Nanobody mutations against a Planctomycetia acylphosphatase

The nanobody (VHH) covered the end of a helix, a short turn and the following strand on an acylphosphatase from Planctomycetia. All structures and binding outcomes here came from computation, and none was measured.

Target sequence, possibly one domain of the protein: MNMSEKIRVKAIYNGTVQGVGFRATTAMLAENAGVTGTVRNLPDGSVELVAEGWPGDVDAYLDRIAEQLRHRIDTVDLRRGPATDEFDRFRIAY

Starting nanobody: EVQLVESGGGLVQPGGSLRLSCTTSTSISNLNIMGWYRQAPGKQRELVASITRGGSIKYADSMKGRFTISRDNARNTVFLEMNNLTTEDTAVYYCNAWRRPSPNYYRNYWGQGTQVTVSS

Structure prediction before any mutation:
């Protein structure tokens, strides 16, 4: 069992999440959080976040997002899996 | 599905006090964060106070020292005690719960709100 491997989370945030600084806030919170990945608006009005890192770092990052933005979020769908290591930093994607 | 019912709002004079209650339809131990937000006319909804399942509490800076959040797990109720109220505290106060019903899903629940009016 490999308890120390990096993980990947894909989160779909539904709510009043576009046009409100959501992506900018998530990118700011990623600084020095030990995560890589992307955040982007989806055509259906949701926001997609992909974050990779050590499990504790990713979970802390997701908690900080909730602390700052949960008043705008109705639901979040999460998918968790092993990291792909495809990202060299955290970026806003379009 | 979680239902949240607020009570305790009303009209109060400046300097007065109110206690808001929020009763949930589920055990509080099933809710990851509970708290209070408020919304004044023409403003965005803002955090007032929150409490996590583990007991960690957060207050917005302007409410520190005047407001106290607490809970009674046996009664499935969260309270907000508000002291030294001013007209700037006039708003609709909403109970809020953030719940993780499964490892891959979070949901945010809101009450209908209770009006607090601070006026001489």
């Amino acid at each position: 069992m490999n308890m120390s491997e990096k993980i990947r989370v894909k989160a779909i945030y539904n709510g009043t999440v576009q046009g409100v600084g959501f992506r900018a806030t998530t990118a700011m919170l990623a600084e020095n959080a030990g995560v890589t990945g992307t955040v982007r608006n989806l055509p259906d009005g949701s926001v997609e976040l992909v974050a990779e890192g050590w499990p504790g770092d990713v979970d802390a990052y997701l908690d900080r997002i909730a602390e700052q933005l949960r008043h705008r979020i109705d639901t979040v769908d999460l998918r968790r899996g092993p990291a792909t290591d495809e990202f060299d930093r955290f970026r806003i994607a379009y | 599905e979680v239902q949240l019912v607020e009570s305790g709002g009303g009209l109060v004079q400046p300097g007065g006090s109110l206690r808001l209650s929020c009763t949930t339809s589920t055990s509080i131990s099933n809710l990851n964060i509970m708290g209070w937000y408020r919304q004044a006319p023409g403003k965005q909804r803002e955090l007032v106070a929150s409490i996590t399942r583990g007991g960690s509490i957060k207050y917005a800076d302007s409410m520190k020292g005047r407001f106290t959040i607490s809970r009674d797990n046996a009664r499935n109720t969260v309270f907000l005690e508000m002291n030294n109220l001013t007209t700037e505290d006039t708003a609709v106060y909403y109970c809020n719960a953030w719940r993780r019903p499964s490892p891959n899903y979070y949901r945010n629940y809101w009450g209908q709100g209770t009006q607090v009016t601070v006026s001489s």

Numbering ran sequentially along each chain, without an antibody numbering scheme. The binder's CDR3 lay along the target strand, where Asn104, Tyr106 and Asn108 made backbone hydrogen bonds with target Leu78, Val76 and Asp74, respectively. Binder Trp98 sat between helix and strand, while Ile33, Tyr37, Asn96 and Trp110 met the helix around target Arg70 and His71. Each mutant was compared with the parent sequence, the best design up to that point.

1. Threonine in place of Arg100 and tyrosine in place of Asn104, both in CDR3, weakened the modelled interaction. Arg100 had been near the like charge of target Arg80, and Asn104 had paired with and rested against target Leu78. The mutant could not be placed reliably, and neither mutation could be singled out as the cause.

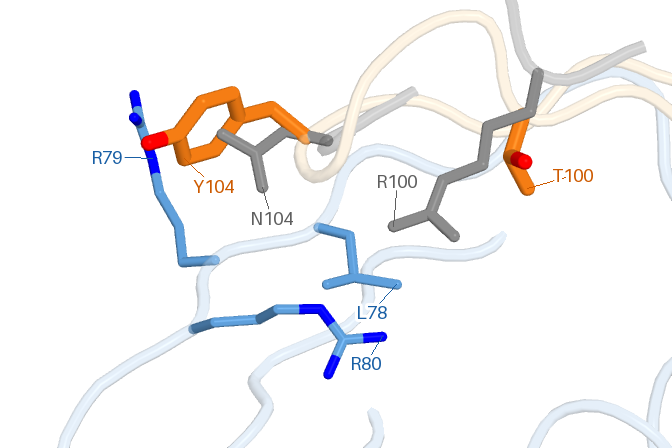
Thr100 and Tyr104 near target Leu78, Arg79 and Arg80, with old side chains gray, new ones orange and target residues blue. Only one of the repeated predictions is pictured each time, with dashes for its possible hydrogen bonds; some don't hold up in repeat predictions, and the text doesn't count them.

2. With leucine in place of Ile57 in CDR2, the modelled interaction stayed about the same. Neither side chain touched the target consistently. Neighboring Lys58 gained a salt bridge to target Glu67, but the mutation was not kept.

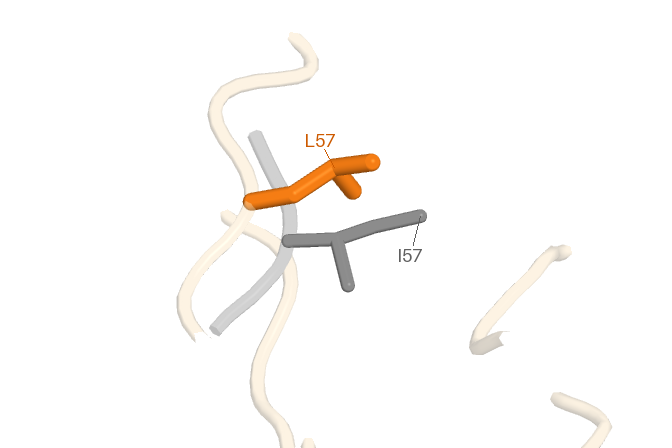
Leucine in place of Ile57, with no target residue close enough to draw.

3. Histidine in place of Arg107 in CDR3 made the modelled interaction weaker. Arginine had lain against target Thr75, whereas the mutant had no dependable binding position. Histidine, shorter and mostly uncharged, may have suited this acidic stretch of strand less well.

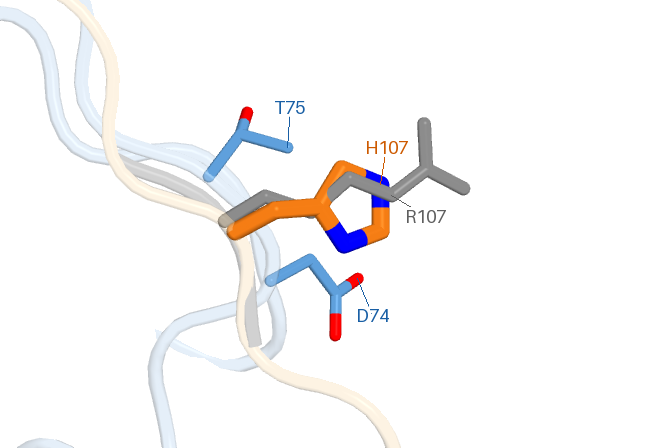
Histidine in place of Arg107, beside target Asp74 and Thr75.

4. The modelled interaction became much weaker with aspartate in place of Trp98. The tryptophan had covered target Ala66, Arg70, Ile73 and Val76, and without it the model found no convincing arrangement. A small, charged side chain was probably a poor match for this largely nonpolar patch.

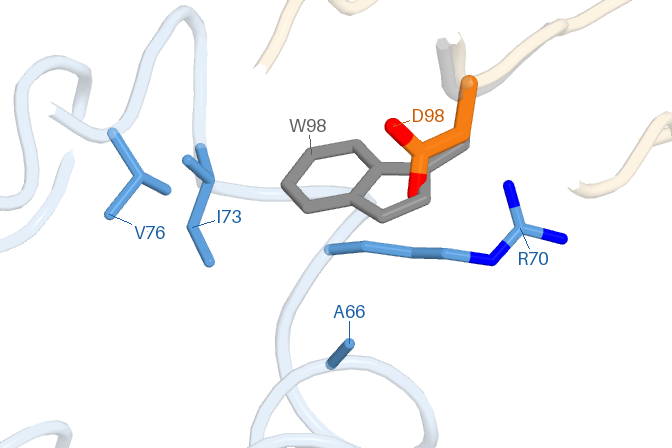
Aspartate in place of Trp98, laid onto the parent's pose beside target Ala66, Arg70, Ile73 and Val76.

5. Serine in place of Arg53 and arginine in place of Lys58, both in CDR2, together with tyrosine in place of Trp98, gave a weaker modelled interaction and an uncertain placement. Arg53 had made no lasting contact, and Lys58 had only grazed target Glu67. Losing tryptophan's broad ring was the likeliest cause, although it was not tested alone here.

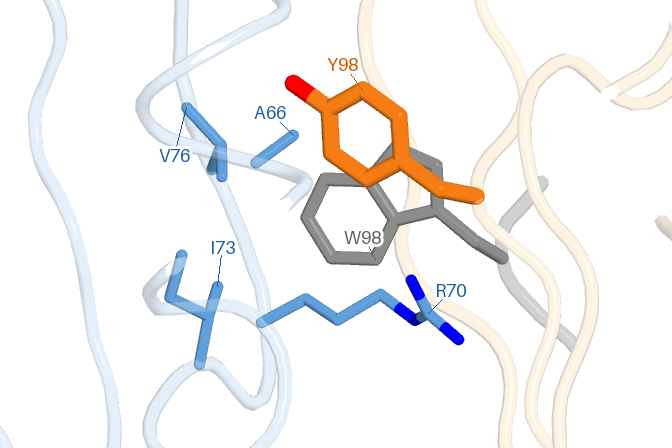
Tyrosine in place of Trp98, near target Ala66, Arg70, Ile73 and Val76.

6. Arginine in place of Tyr105, valine in place of Tyr106 and tyrosine in place of Arg107 weakened the modelled interaction. Tyr105 had lain over target Thr75 and Asp77, Tyr106 over Val76 and Leu78, and Arg107 against Thr75. No reliable complex emerged, perhaps because so much of the surface facing the strand changed at once.

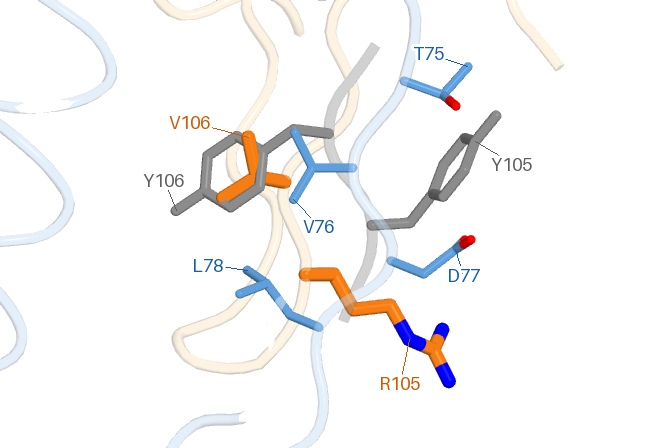
Arg105 and Val106 in place of the tyrosines, along target Thr75 to Leu78.

7. With arginine in place of Lys58 and glutamine in place of Arg100, the modelled interaction grew stronger. Arg58 formed a hydrogen bond to the backbone of target Glu67, which lysine had only brushed. Neutral Gln100 made little contact with target Arg80 and presumably relieved the repulsion there. Either could have helped, and both entered the parent sequence.

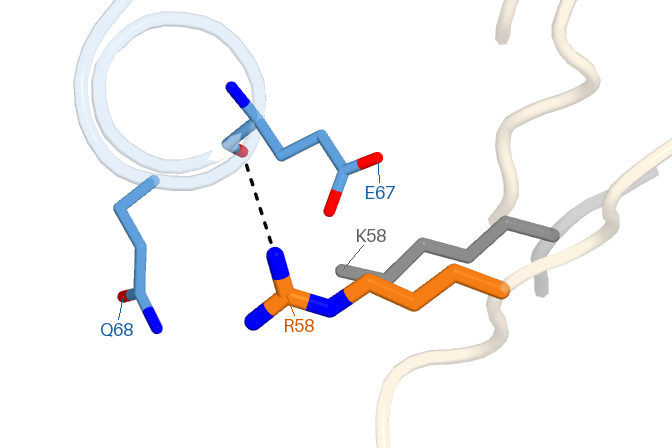
Arginine in place of Lys58, near target Glu67 and Gln68.

8. Leucine in place of Ile57, threonine in place of Ser102 and lysine in place of Arg107 strengthened the modelled interaction, and all were carried forward. Positions 57 and 102 stayed without regular target contact. Lys107 lay against target Thr75 as arginine had, preserving a long, positive side chain. The contacts did not explain the gain.

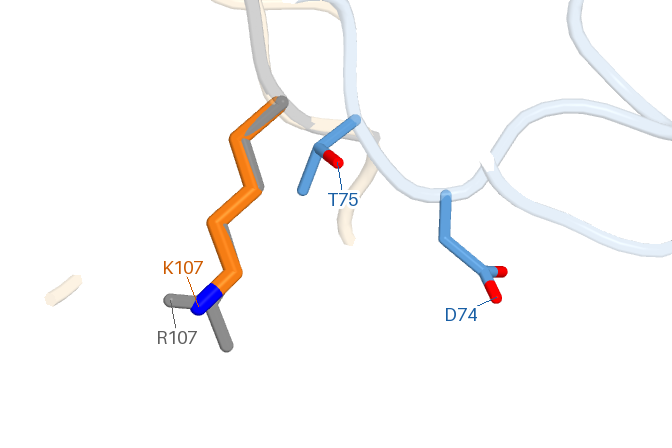
Lysine in place of Arg107, beside target Asp74 and Thr75.

9. Leucine in place of Trp98 left the modelled interaction far weaker. It only skimmed target Arg70 and lost tryptophan's contacts with Ala66, Ile73 and Val76. Binder Asn108 also stopped packing against target Asp74. Being nonpolar was evidently not enough, and the site seemed to need a large, flat ring.

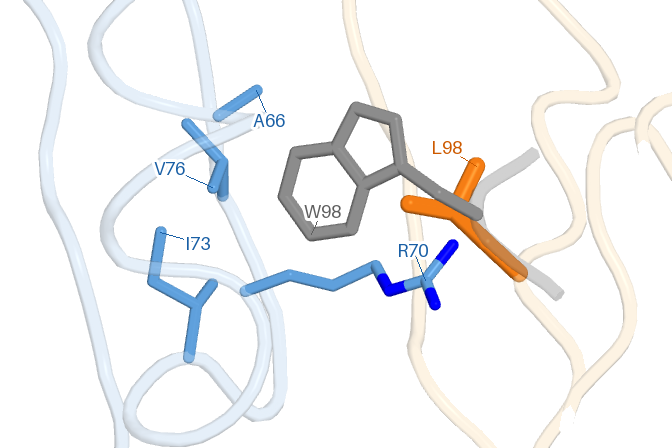
Leucine in place of Trp98, near target Ala66, Arg70, Ile73 and Val76.

10. The modelled interaction weakened with proline in place of Ile33 in CDR1. Both residues rested against target Arg70, so the contacts offered no explanation. Proline lacks a backbone amide hydrogen and may have strained the binder locally.

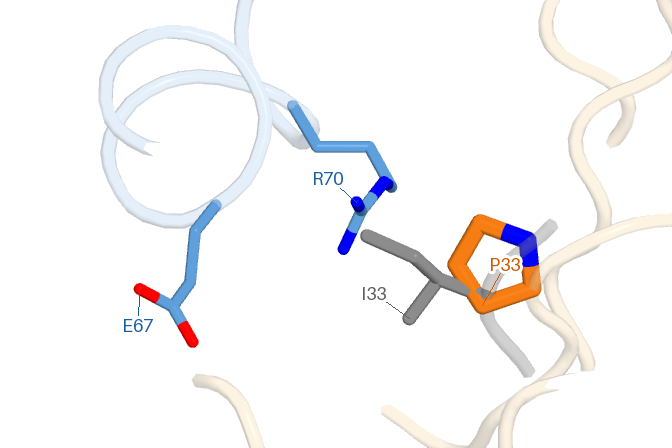
Proline in place of Ile33, near target Glu67 and Arg70.

11. Aspartate in place of Asn104 left the modelled interaction essentially unchanged and was not kept. The backbone hydrogen bond with target Leu78 survived, although the packing against it was lost. The backbone pairing may therefore have mattered more, and a negative charge near target Arg80 brought no evident benefit.

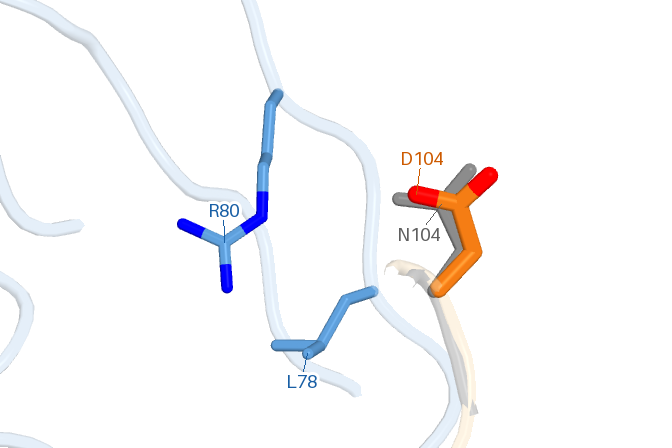
Aspartate in place of Asn104, near target Leu78 and Arg80.

12. Tryptophan in place of Gly35 in CDR1, aspartate in place of Asn104 and arginine in place of Tyr105 made the modelled interaction much weaker, with no trustworthy placement. Asp104 had been tolerated alone, which pointed toward the other mutations. Gly35 had just reached target Arg70, so tryptophan may have crowded it, while Arg105 removed the ring covering target Thr75 and Asp77.

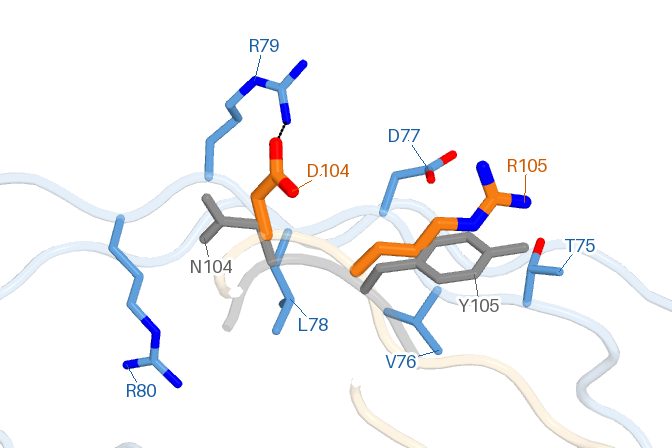
Asp104 and Arg105 along the target strand from Thr75 to Arg80.

13. Arginine in place of Gln100, a return to the starting residue, sharply weakened the modelled interaction. Where glutamine had hardly touched target Arg80, a positive charge again sat close to it. This mutant isolated position 100, suggesting that relief of repulsion had contributed to the gain in mutant 7.

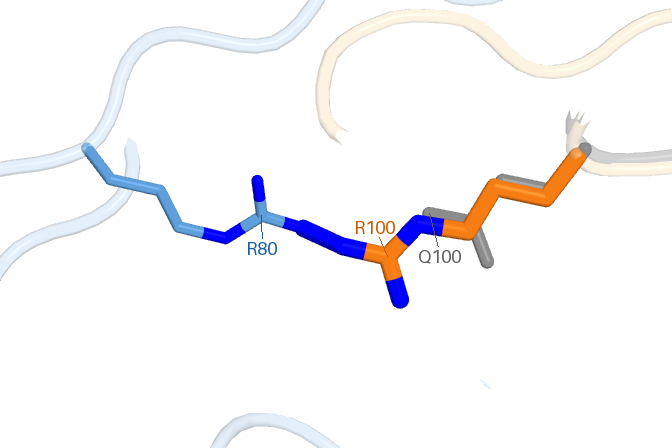
Arginine in place of Gln100, near target Arg80.

14. Isoleucine in place of Leu31 in CDR1 made the modelled interaction stronger and joined the parent sequence. Neither residue had a persistent target contact, and a hydrogen bond between binder Gln44 and target Arg72 disappeared. The contacts left the improvement unexplained.

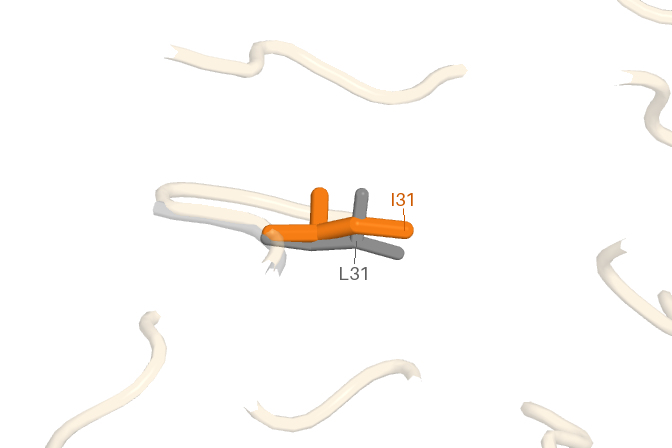
Isoleucine in place of Leu31, with no target residue close enough to draw.

15. With lysine in place of Arg53, methionine in place of Trp98 and leucine in place of Pro101, the modelled interaction was far weaker and the placement unreliable. Of the old residues, only Trp98 had consistently touched the target. Flexible methionine probably could not replace its ring, though the other mutations may have contributed.

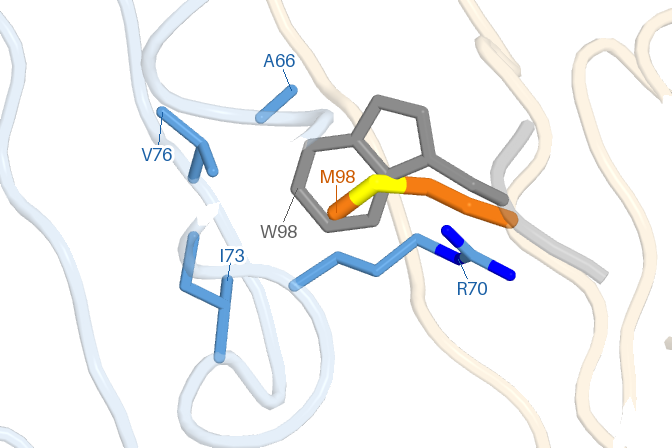
Methionine in place of Trp98, near target Ala66, Arg70, Ile73 and Val76.

16. Asparagine in place of Thr52 in CDR2 strengthened the modelled interaction and was kept. Neither side chain engaged the target steadily, but binder Arg58 traded its hydrogen bond to the backbone of target Glu67 for packing and a salt bridge with that residue. The benefit may thus have been indirect, although a similar bridge had not helped mutant 2.

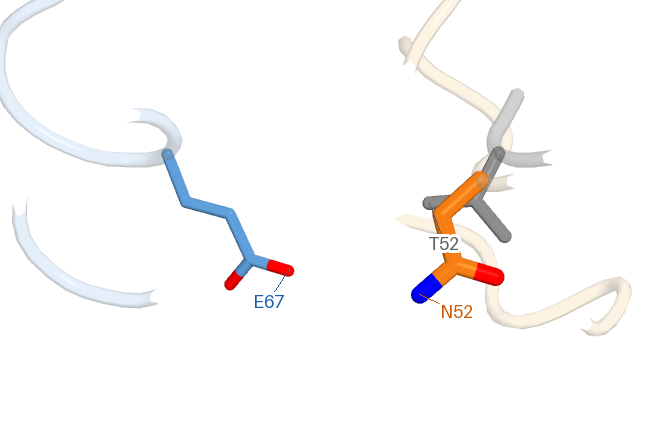
Asparagine in place of Thr52, near target Glu67.

Mutant 16 was the best design overall, with a confidently predicted interface and a far stronger modelled interaction than the starting nanobody. It carried Ile31, Asn52, Leu57, Arg58, Gln100, Thr102 and Lys107.

Final nanobody: EVQLVESGGGLVQPGGSLRLSCTTSTSISNINIMGWYRQAPGKQRELVASINRGGSLRYADSMKGRFTISRDNARNTVFLEMNNLTTEDTAVYYCNAWRQPTPNYYKNYWGQGTQVTVSS

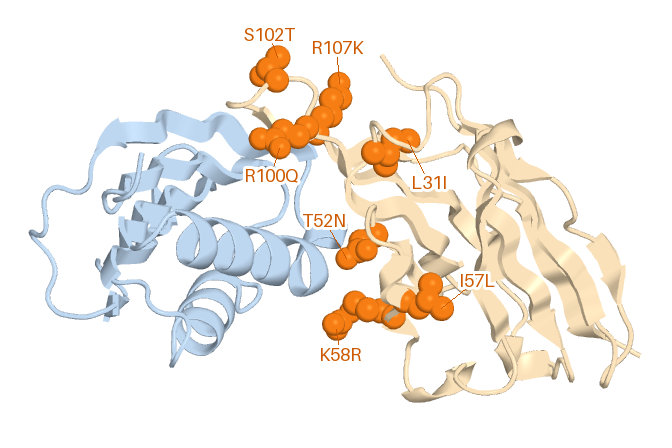
The final complex, with the target pale blue, the binder pale orange and side chains that differ from the start as orange spheres.

The predictions favored tryptophan at binder position 98, covering target Ala66, Arg70, Ile73 and Val76, since every mutant lacking it fared worse. They also favored a CDR3 backbone paired with the target strand through positions 104, 106 and 108, with tyrosines retained at 105 and 106 and a long, positive side chain at 107. On the helix, the best model kept Ile33, Tyr37, Asn96 and Trp110 around target Arg70 and His71, and set Arg58 against target Glu67. Position 100 did better with neutral glutamine than with arginine. The predictions argued against a positive charge facing target Arg80, smaller side chains at 98, proline at 33, histidine at 107 and, less certainly, bulk at 35.